The target is a bacterial peptidase C39 domain-containing protein.

Target sequence: MNVTYIHEPTDLQCGQAVLAMVLGLPVAQVAEDLQNDRETDLKEMKSYLRAHGAWVSDVRVQVTEKSSLPPVCMLSLETPRCWHWSLYCDGTFYDPEHGVLDDFPDSARRYYWEIRL

Starting antibody Fv, with heavy (HC) and light (LC) chains each numbered sequentially: VH: QVQLQQSGPRLVRPSQTLSLTCAISGDLDDEEPLLFSWIRQSPSRGLEWLGRTDLYDPRLNDYAVSVKSRITVNPDTSRNQFTLQLNSVTPEDTALYYCARTRIFHGSVPHFLFDYWGQGTLVTVSS VL: QSALTQPASVSGSPGQSITISCTGTSSDVGGYEYVNWYQQHPDKAPKVLLYERRGRASGVSSRFSGSKSGNTASLTISGLQAEDQADYHCSSLTGDELAVFGGGTKLTVL

The predicted pose of the binder on its target:
Amino acid sequence: MNVTYIHEPTDLQCGQAVLAMVLGLPVAQVAEDLQNDRETDLKEMKSYLRAHGAWVSDVRVQVTEKSSLPPVCMLSLETPRCWHWSLYCDGTFYDPEHGVLDDFPDSARRYYWEIRL
Amino acid sequence: QVQLQQSGPRLVRPSQTLSLTCAISGDLDDEEPLLFSWIRQSPSRGLEWLGRTDLYDPRLNDYAVSVKSRITVNPDTSRNQFTLQLNSVTPEDTALYYCARTRIFHGSVPHFLFDYWGQGTLVTVSS
Amino acid sequence: QSALTQPASVSGSPGQSITISCTGTSSDVGGYEYVNWYQQHPDKAPKVLLYERRGRASGVSSRFSGSKSGNTASLTISGLQAEDQADYHCSSLTGDELAVFGGGTKLTVL
Repeated sequence: MNVTYIHEPTDLQCGQAVLAMVLGLPVAQVAEDLQNDRETDLKEMKSYLRAHGAWVSDVRVQVTEKSSLPPVCMLSLETPRCWHWSLYCDGTFYDPEHGVLDDFPDSARRYYWEIRL
Repeated sequence: QVQLQQSGPRLVRPSQTLSLTCAISGDLDDEEPLLFSWIRQSPSRGLEWLGRTDLYDPRLNDYAVSVKSRITVNPDTSRNQFTLQLNSVTPEDTALYYCARTRIFHGSVPHFLFDYWGQGTLVTVSS
Repeated sequence: QSALTQPASVSGSPGQSITISCTGTSSDVGGYEYVNWYQQHPDKAPKVLLYERRGRASGVSSRFSGSKSGNTASLTISGLQAEDQADYHCSSLTGDELAVFGGGTKLTVL
């Protein structure tokens, strides 16, 4: 899967940015489709991905080590600022706030859901 | 379509432990984190948040400063429920106790929305 | 004392509009974007009305609206109906990310 990095348009839109990166859509389109240009919840994330043909795992998995991550997953991370959506794909973190990273953003608790296109 | 059903005794004597249970049913919609709270209501203090737990991650427990030394909230995933224990009760702990789902959103500092509530349990602390 | 300040009671007639205030400090109402509002009928649990300072929860009538200025949030009910007679509670986060509630407002529909 080839990810084009998208920075969150506002501090609130990490979810829309992750969805846009996974699906190759503009963030504005995702926000319009969700009827939500603010904070997102898990139900919105899963429903949107599934409506666009992605398979998303049902149950969260707690993770501490990068080596335990599946090839593609969305991450729920407890960062110093907020609970945060991020994207992992094939060794690289595409974080809507912190950019393209080689490791997890600074985070205390970490959960993922696997994604398959 | 989450339903919360409360159970527990309605009379507790001073110095004993108040113990209540909240059973969860319906579609949880895979909320993350899955947070549940205890809230009580009295004429003198109104609504008062007591504490919360994550049903699947007990490291996410937080408690109100006013009760922190006496309170424990325990998840029980095998029965899809969670409990409140409040030790060393006094008549000041007489209140209507509610459990509630605490919803959280990603992207900002979490705000605590209590979107589903149990039916309430009136607990009287009296000799 | 961390309770948010609400008027103890307000009243109105059917068809009128009323407003209930919720005043805190810069460390709670003034410091967060979200003030939540709950409706509680007698002998029933509270139910959520507004979970944003300006928005409605899903399934809540457009007669209910919220606003916020500085350290004060307001709930407005337009087109007042008999079934709106209830207690109304506001809540906010604190600087410790704990929830606090207002003292509650009894609305009487005359």

All structures and binding effects here are model predictions, not experimental findings.

## Step 1: HC 105, LC 33 and LC 52

Introduced together, HC F105V, LC E33Y and LC E52M give a predicted affinity that is severely compromised. Beforehand, HC F105 rests against target E39, LC E33 grazes target R38, and LC E52 has no stable partner. The variant cannot be placed reliably on the target, and no single swap can be blamed.

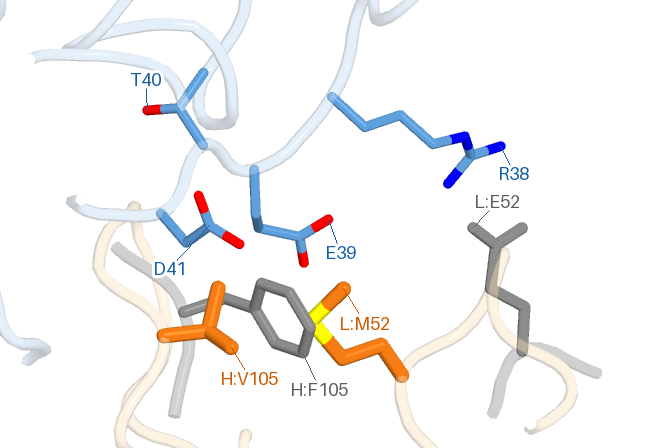
HC F105V and LC E52M near target R38 and E39, with old side chains gray, new ones orange and target residues blue. Each close-up shows one of several predicted models, with close polar atoms joined by dashes; a bond that most other predictions lack is treated as absent in the text.

## Step 2: HC 30, 33 and 108

With HC D30E, P33D and S108K, binding holds steady, per model. HC 30 moves from target K46 to a salt bridge with K43, and HC 33 loses a marginal contact with target R60. HC 108 trades a hydrogen bond to target E39 for salt bridges with D11 and E97. Gains and losses may cancel, and the start remains the current lead.

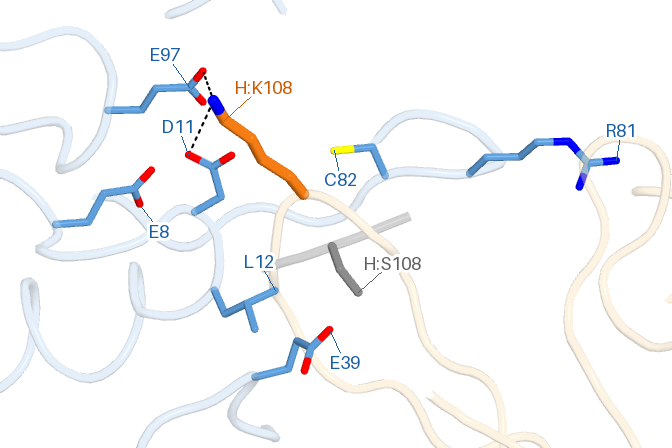
HC S108K among target D11, E39 and E97.

## Step 3: Isoleucine at HC 106

Our model suggests that HC H106I greatly hinders recognition of the target. This CDR-H3 histidine lies against target W83, H84 and W85, hydrogen-bonds to S76, and pairs its backbone with T40. Isoleucine yields no dependable complex, perhaps because a branched aliphatic group replaces a flat, polar ring.

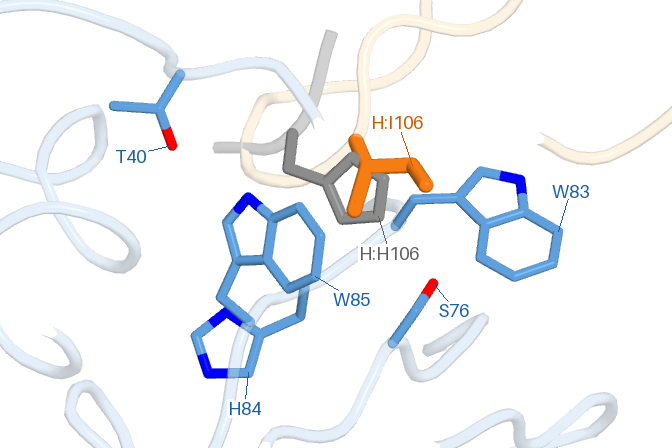
HC H106I with target T40, S76, W83, H84 and W85.

## Step 4: Lysine at HC 106

Placed in the binder, HC H106K gives a far lower predicted affinity, with no trustworthy bound structure. Lysine can donate hydrogen bonds, but its flexible, charged chain probably substitutes poorly for a ring beside target W83 and W85.

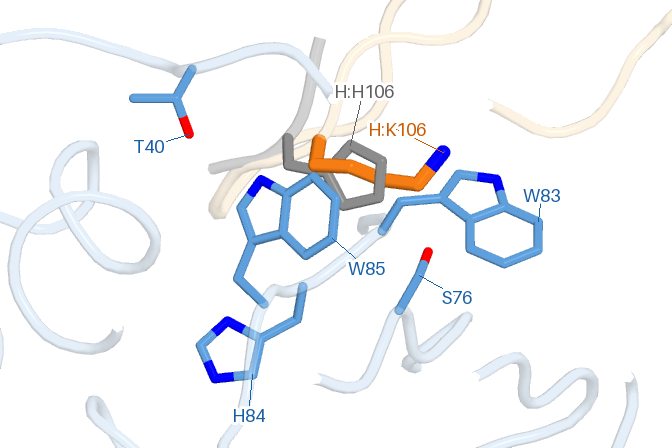
HC H106K with target S76, W83, H84 and W85.

## Step 5: HC 29

On trying HC D29E, binding stays level, per model. The aspartate forms a salt bridge with target K43, whereas the glutamate sits near the like-charged target D58. That bridge therefore seems dispensable. The swap is not kept.

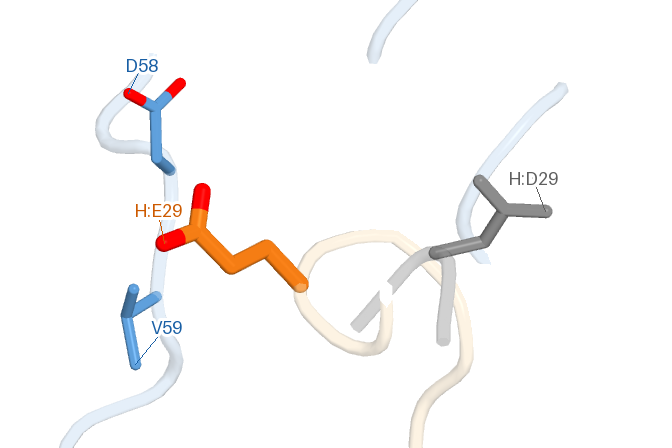
HC D29E near target D58 and V59, with the old binder overlaid on the new pose.

## Step 6: HC 105

The model suggests that HC F105N hinders recognition. Phenylalanine offers a broad face to target E39, which the small, polar asparagine probably cannot match. The variant's placement is too uncertain to confirm this.

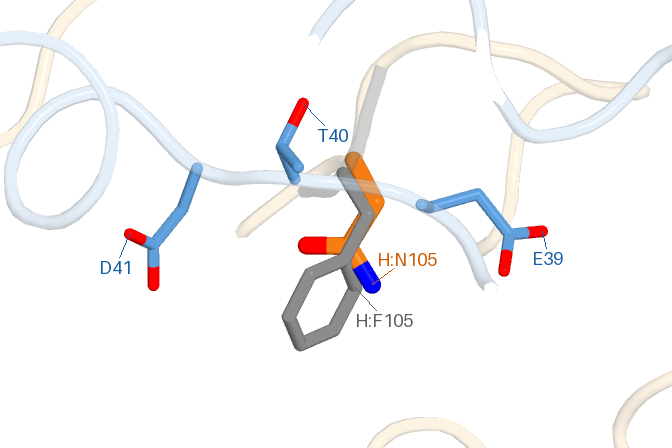
HC F105N beside target E39, T40 and D41.

## Step 7: LC 52

Introduced alone, LC E52W leaves predicted affinity conserved. Neither glutamate nor tryptophan engages the target consistently here, so the added bulk apparently finds nothing to rest on. The current lead is unchanged.

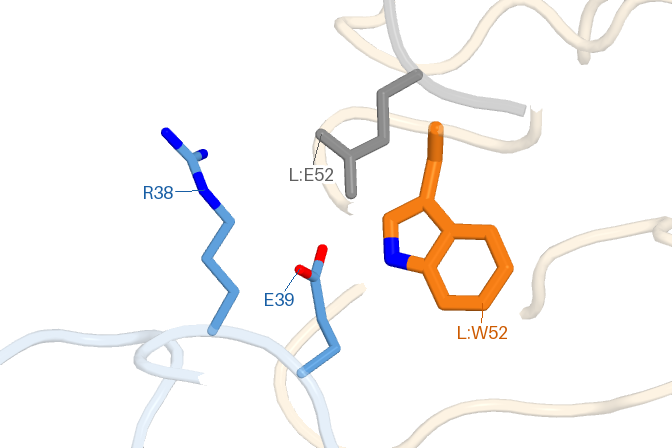
LC E52W with target R38 and E39.

## Step 8: HC 57

With HC D57H, binding drops sharply, per model. The CDR-H2 aspartate hydrogen-bonds to target Y111, while the histidine variant has no reliable binding geometry. Losing a negative charge near target R60 and R109, or adding a bulky ring, may matter more than that bond itself.

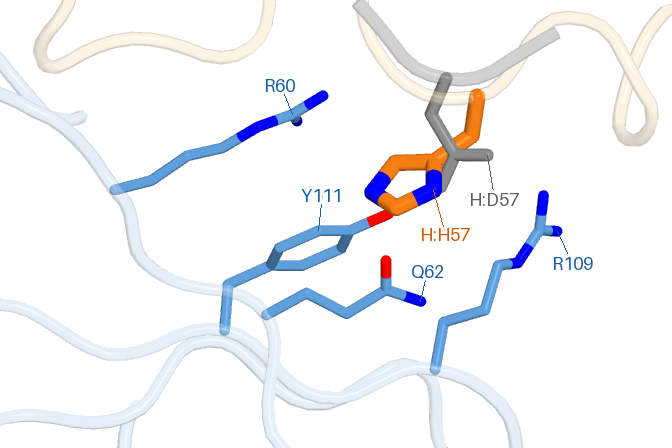
HC D57H near target R60, R109 and Y111, with the variant overlaid on the earlier pose.

## Step 9: HC 56

Our model suggests that HC Y56E has little effect on recognition. Both side chains only brush target R60, and the new charge forms no salt bridge in this setting. The current lead stays.

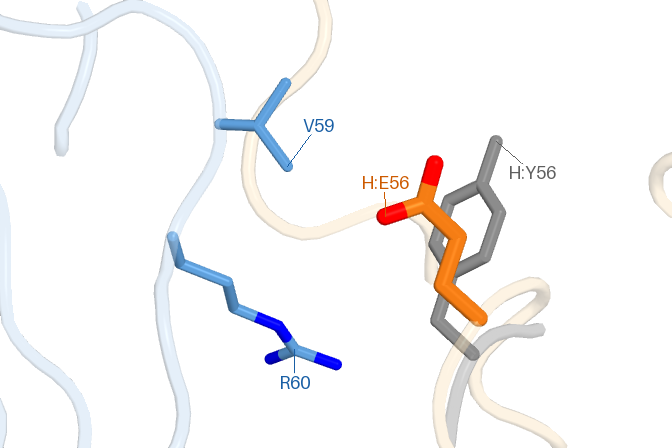
HC Y56E beside target V59 and R60.

## Step 10: HC 32

Introduced into CDR-H1, HC E32P gives an improved predicted affinity. Glutamate touches target L42 and W113 and forms a salt bridge with target R60, whereas proline only rests against that arginine. These contacts do not explain the gain, though proline may restrict the loop to a useful shape. This variant becomes the current lead.

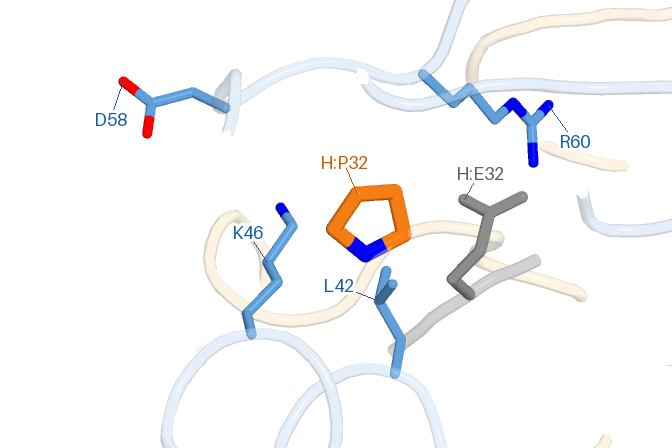
HC E32P near target L42 and R60, with the old binder overlaid on the new pose.

## Step 11: HC 59, 105 and 106

With HC R59I, F105R and H106N, binding falls steeply, per model. The swaps remove the arginine that hydrogen-bonds to target Q62 and the rings that meet target E39 and W83 to W85. No credible complex emerges. Earlier single swaps make the two CDR-H3 positions likely culprits, but their shares cannot be separated.

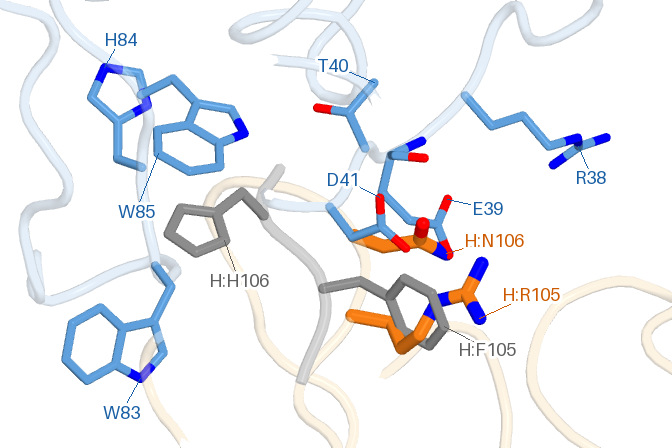
HC H106N and F105R near target E39, W83 and W85, with the variant overlaid on the earlier pose.

## Step 12: HC 33, 59 and 106

The model suggests that HC P33F, R59W and H106F together hinder recognition. HC F106 keeps the aromatic packing and the backbone bond to target T40, but cannot hydrogen-bond to S76. HC 59 loses its bond to target Q62, and HC G107 its bond to target R81. New packing of HC F33 against target W83 and Y111 apparently fails to compensate. A ring at HC 106 may preserve the fit without replacing histidine's polar role.

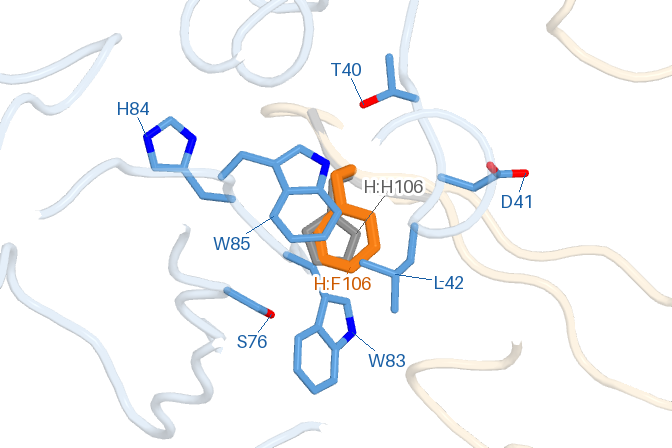
HC H106F among target T40, S76, W83, H84 and W85.

## Step 13: HC 61

Added to the current lead, HC N61H gives a conserved predicted affinity. Neither residue makes lasting contact with the target, and a hydrogen bond gained between LC Y34 and target R38 brings no clear benefit. The swap is dropped.

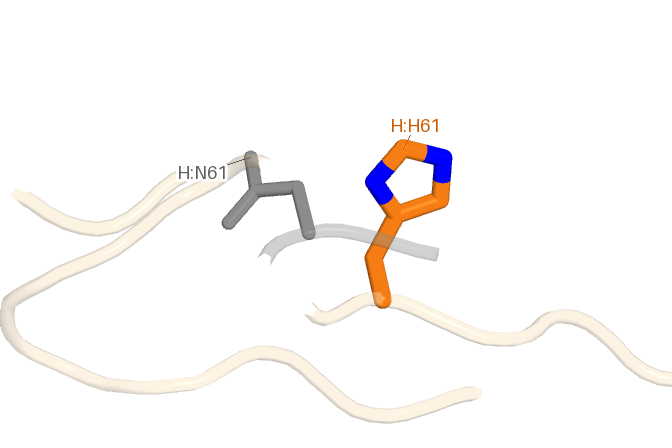
HC N61H, with no target residue near enough to draw.

## Step 14: HC 60

On trying HC L60R, binding rises strongly, per model. Leucine lies against target R109. Arginine keeps that packing and adds a salt bridge to target E78, which plausibly outweighs the like charge of R109. Elsewhere, HC D54 pairs with target R109 and HC D30 engages target R60 and W113, while HC D57 loses its bond to target Y111. The variant becomes the current lead.

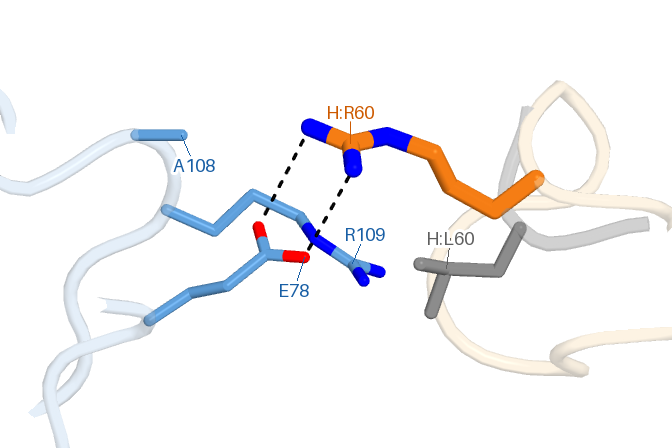
HC L60R with target E78 and R109, with the old binder overlaid on the new pose.

## Step 15: HC 56, LC 53 and LC 54

Our model suggests that HC Y56E, LC R53V and LC R54N together enhance recognition. HC 56 exchanges a hydrogen bond and packing with target R60 for a salt bridge. LC V53 removes a positive charge beside target R38, and LC N54 gains a hydrogen bond to that residue. HC Y56E was neutral in step 9, so the gain may reflect its new surroundings, the LC swaps, or both. All three are carried forward.

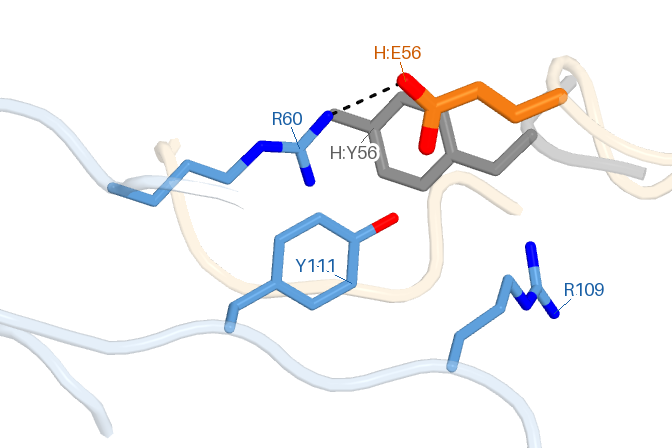
HC Y56E near target R60, R109 and Y111, with the old binder overlaid on the new pose.

## Step 16: HC 108

Introduced into the current lead, HC S108F gives a badly compromised predicted affinity. Serine hydrogen-bonds to target E39. Phenylalanine instead lies against target D11 and pairs backbones with it, while HC G107 loses its bond to target R81. Lysine made a similar move in step 2, alongside other swaps, but added salt bridges. This acidic patch may therefore need a polar partner.

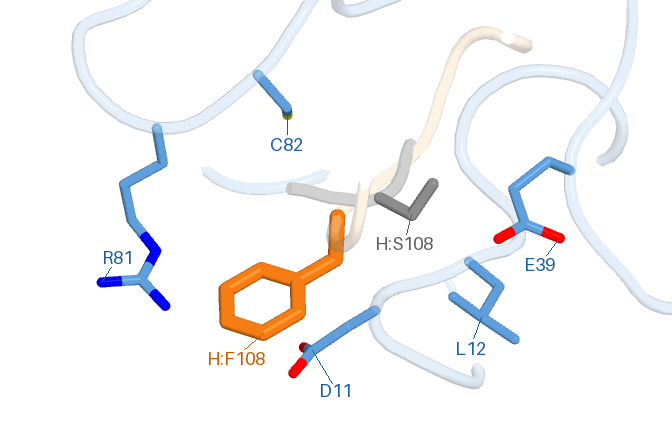
HC S108F among target D11, E39 and R81.

## The final design

The best design comes from step 15 and carries HC E32P, Y56E and L60R with LC R53V and R54N. It is predicted to bind far better than the start.

Final sequence: VH: QVQLQQSGPRLVRPSQTLSLTCAISGDLDDEPPLLFSWIRQSPSRGLEWLGRTDLEDPRRNDYAVSVKSRITVNPDTSRNQFTLQLNSVTPEDTALYYCARTRIFHGSVPHFLFDYWGQGTLVTVSS VL: QSALTQPASVSGSPGQSITISCTGTSSDVGGYEYVNWYQQHPDKAPKVLLYEVNGRASGVSSRFSGSKSGNTASLTISGLQAEDQADYHCSSLTGDELAVFGGGTKLTVL

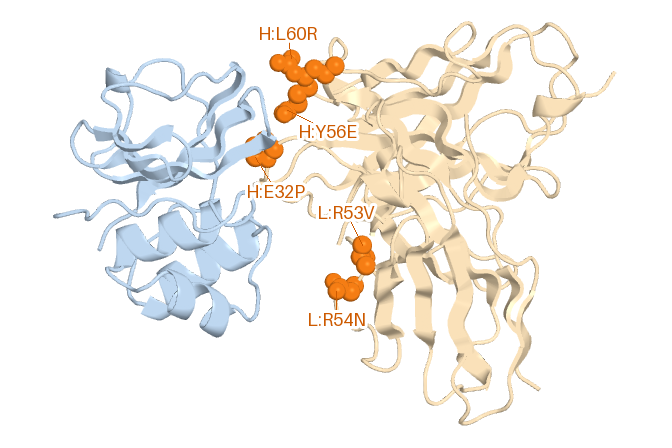
The final complex, with the target pale blue, the binder pale orange and side chains that differ from the start as orange spheres.

## What this target wants

The predictions favor a CDR-H3 with histidine at HC 106, offering a ring to target W83, H84 and W85 and a hydrogen bond to S76. Phenylalanine at HC 105 and a polar residue such as serine at HC 108 meet target E39. HC R103 pairs with target D41, and HC I104 and G107 engage target W83, though these three were never varied.

Around that core, the predictions favor proline at HC 32, which ends up against target W83 and Y111, and matched charges: arginine at HC 60 for target E78, and acids at HC 30, 54 and 56 for target R60 and R109. Neutral residues at LC 53 and 54 appear to suit target R38, although they were tested only in combination.

The swaps to avoid, by these predictions, are those that replace HC H106 or F105, put histidine in place of HC D57, or bring a large nonpolar ring to HC 108.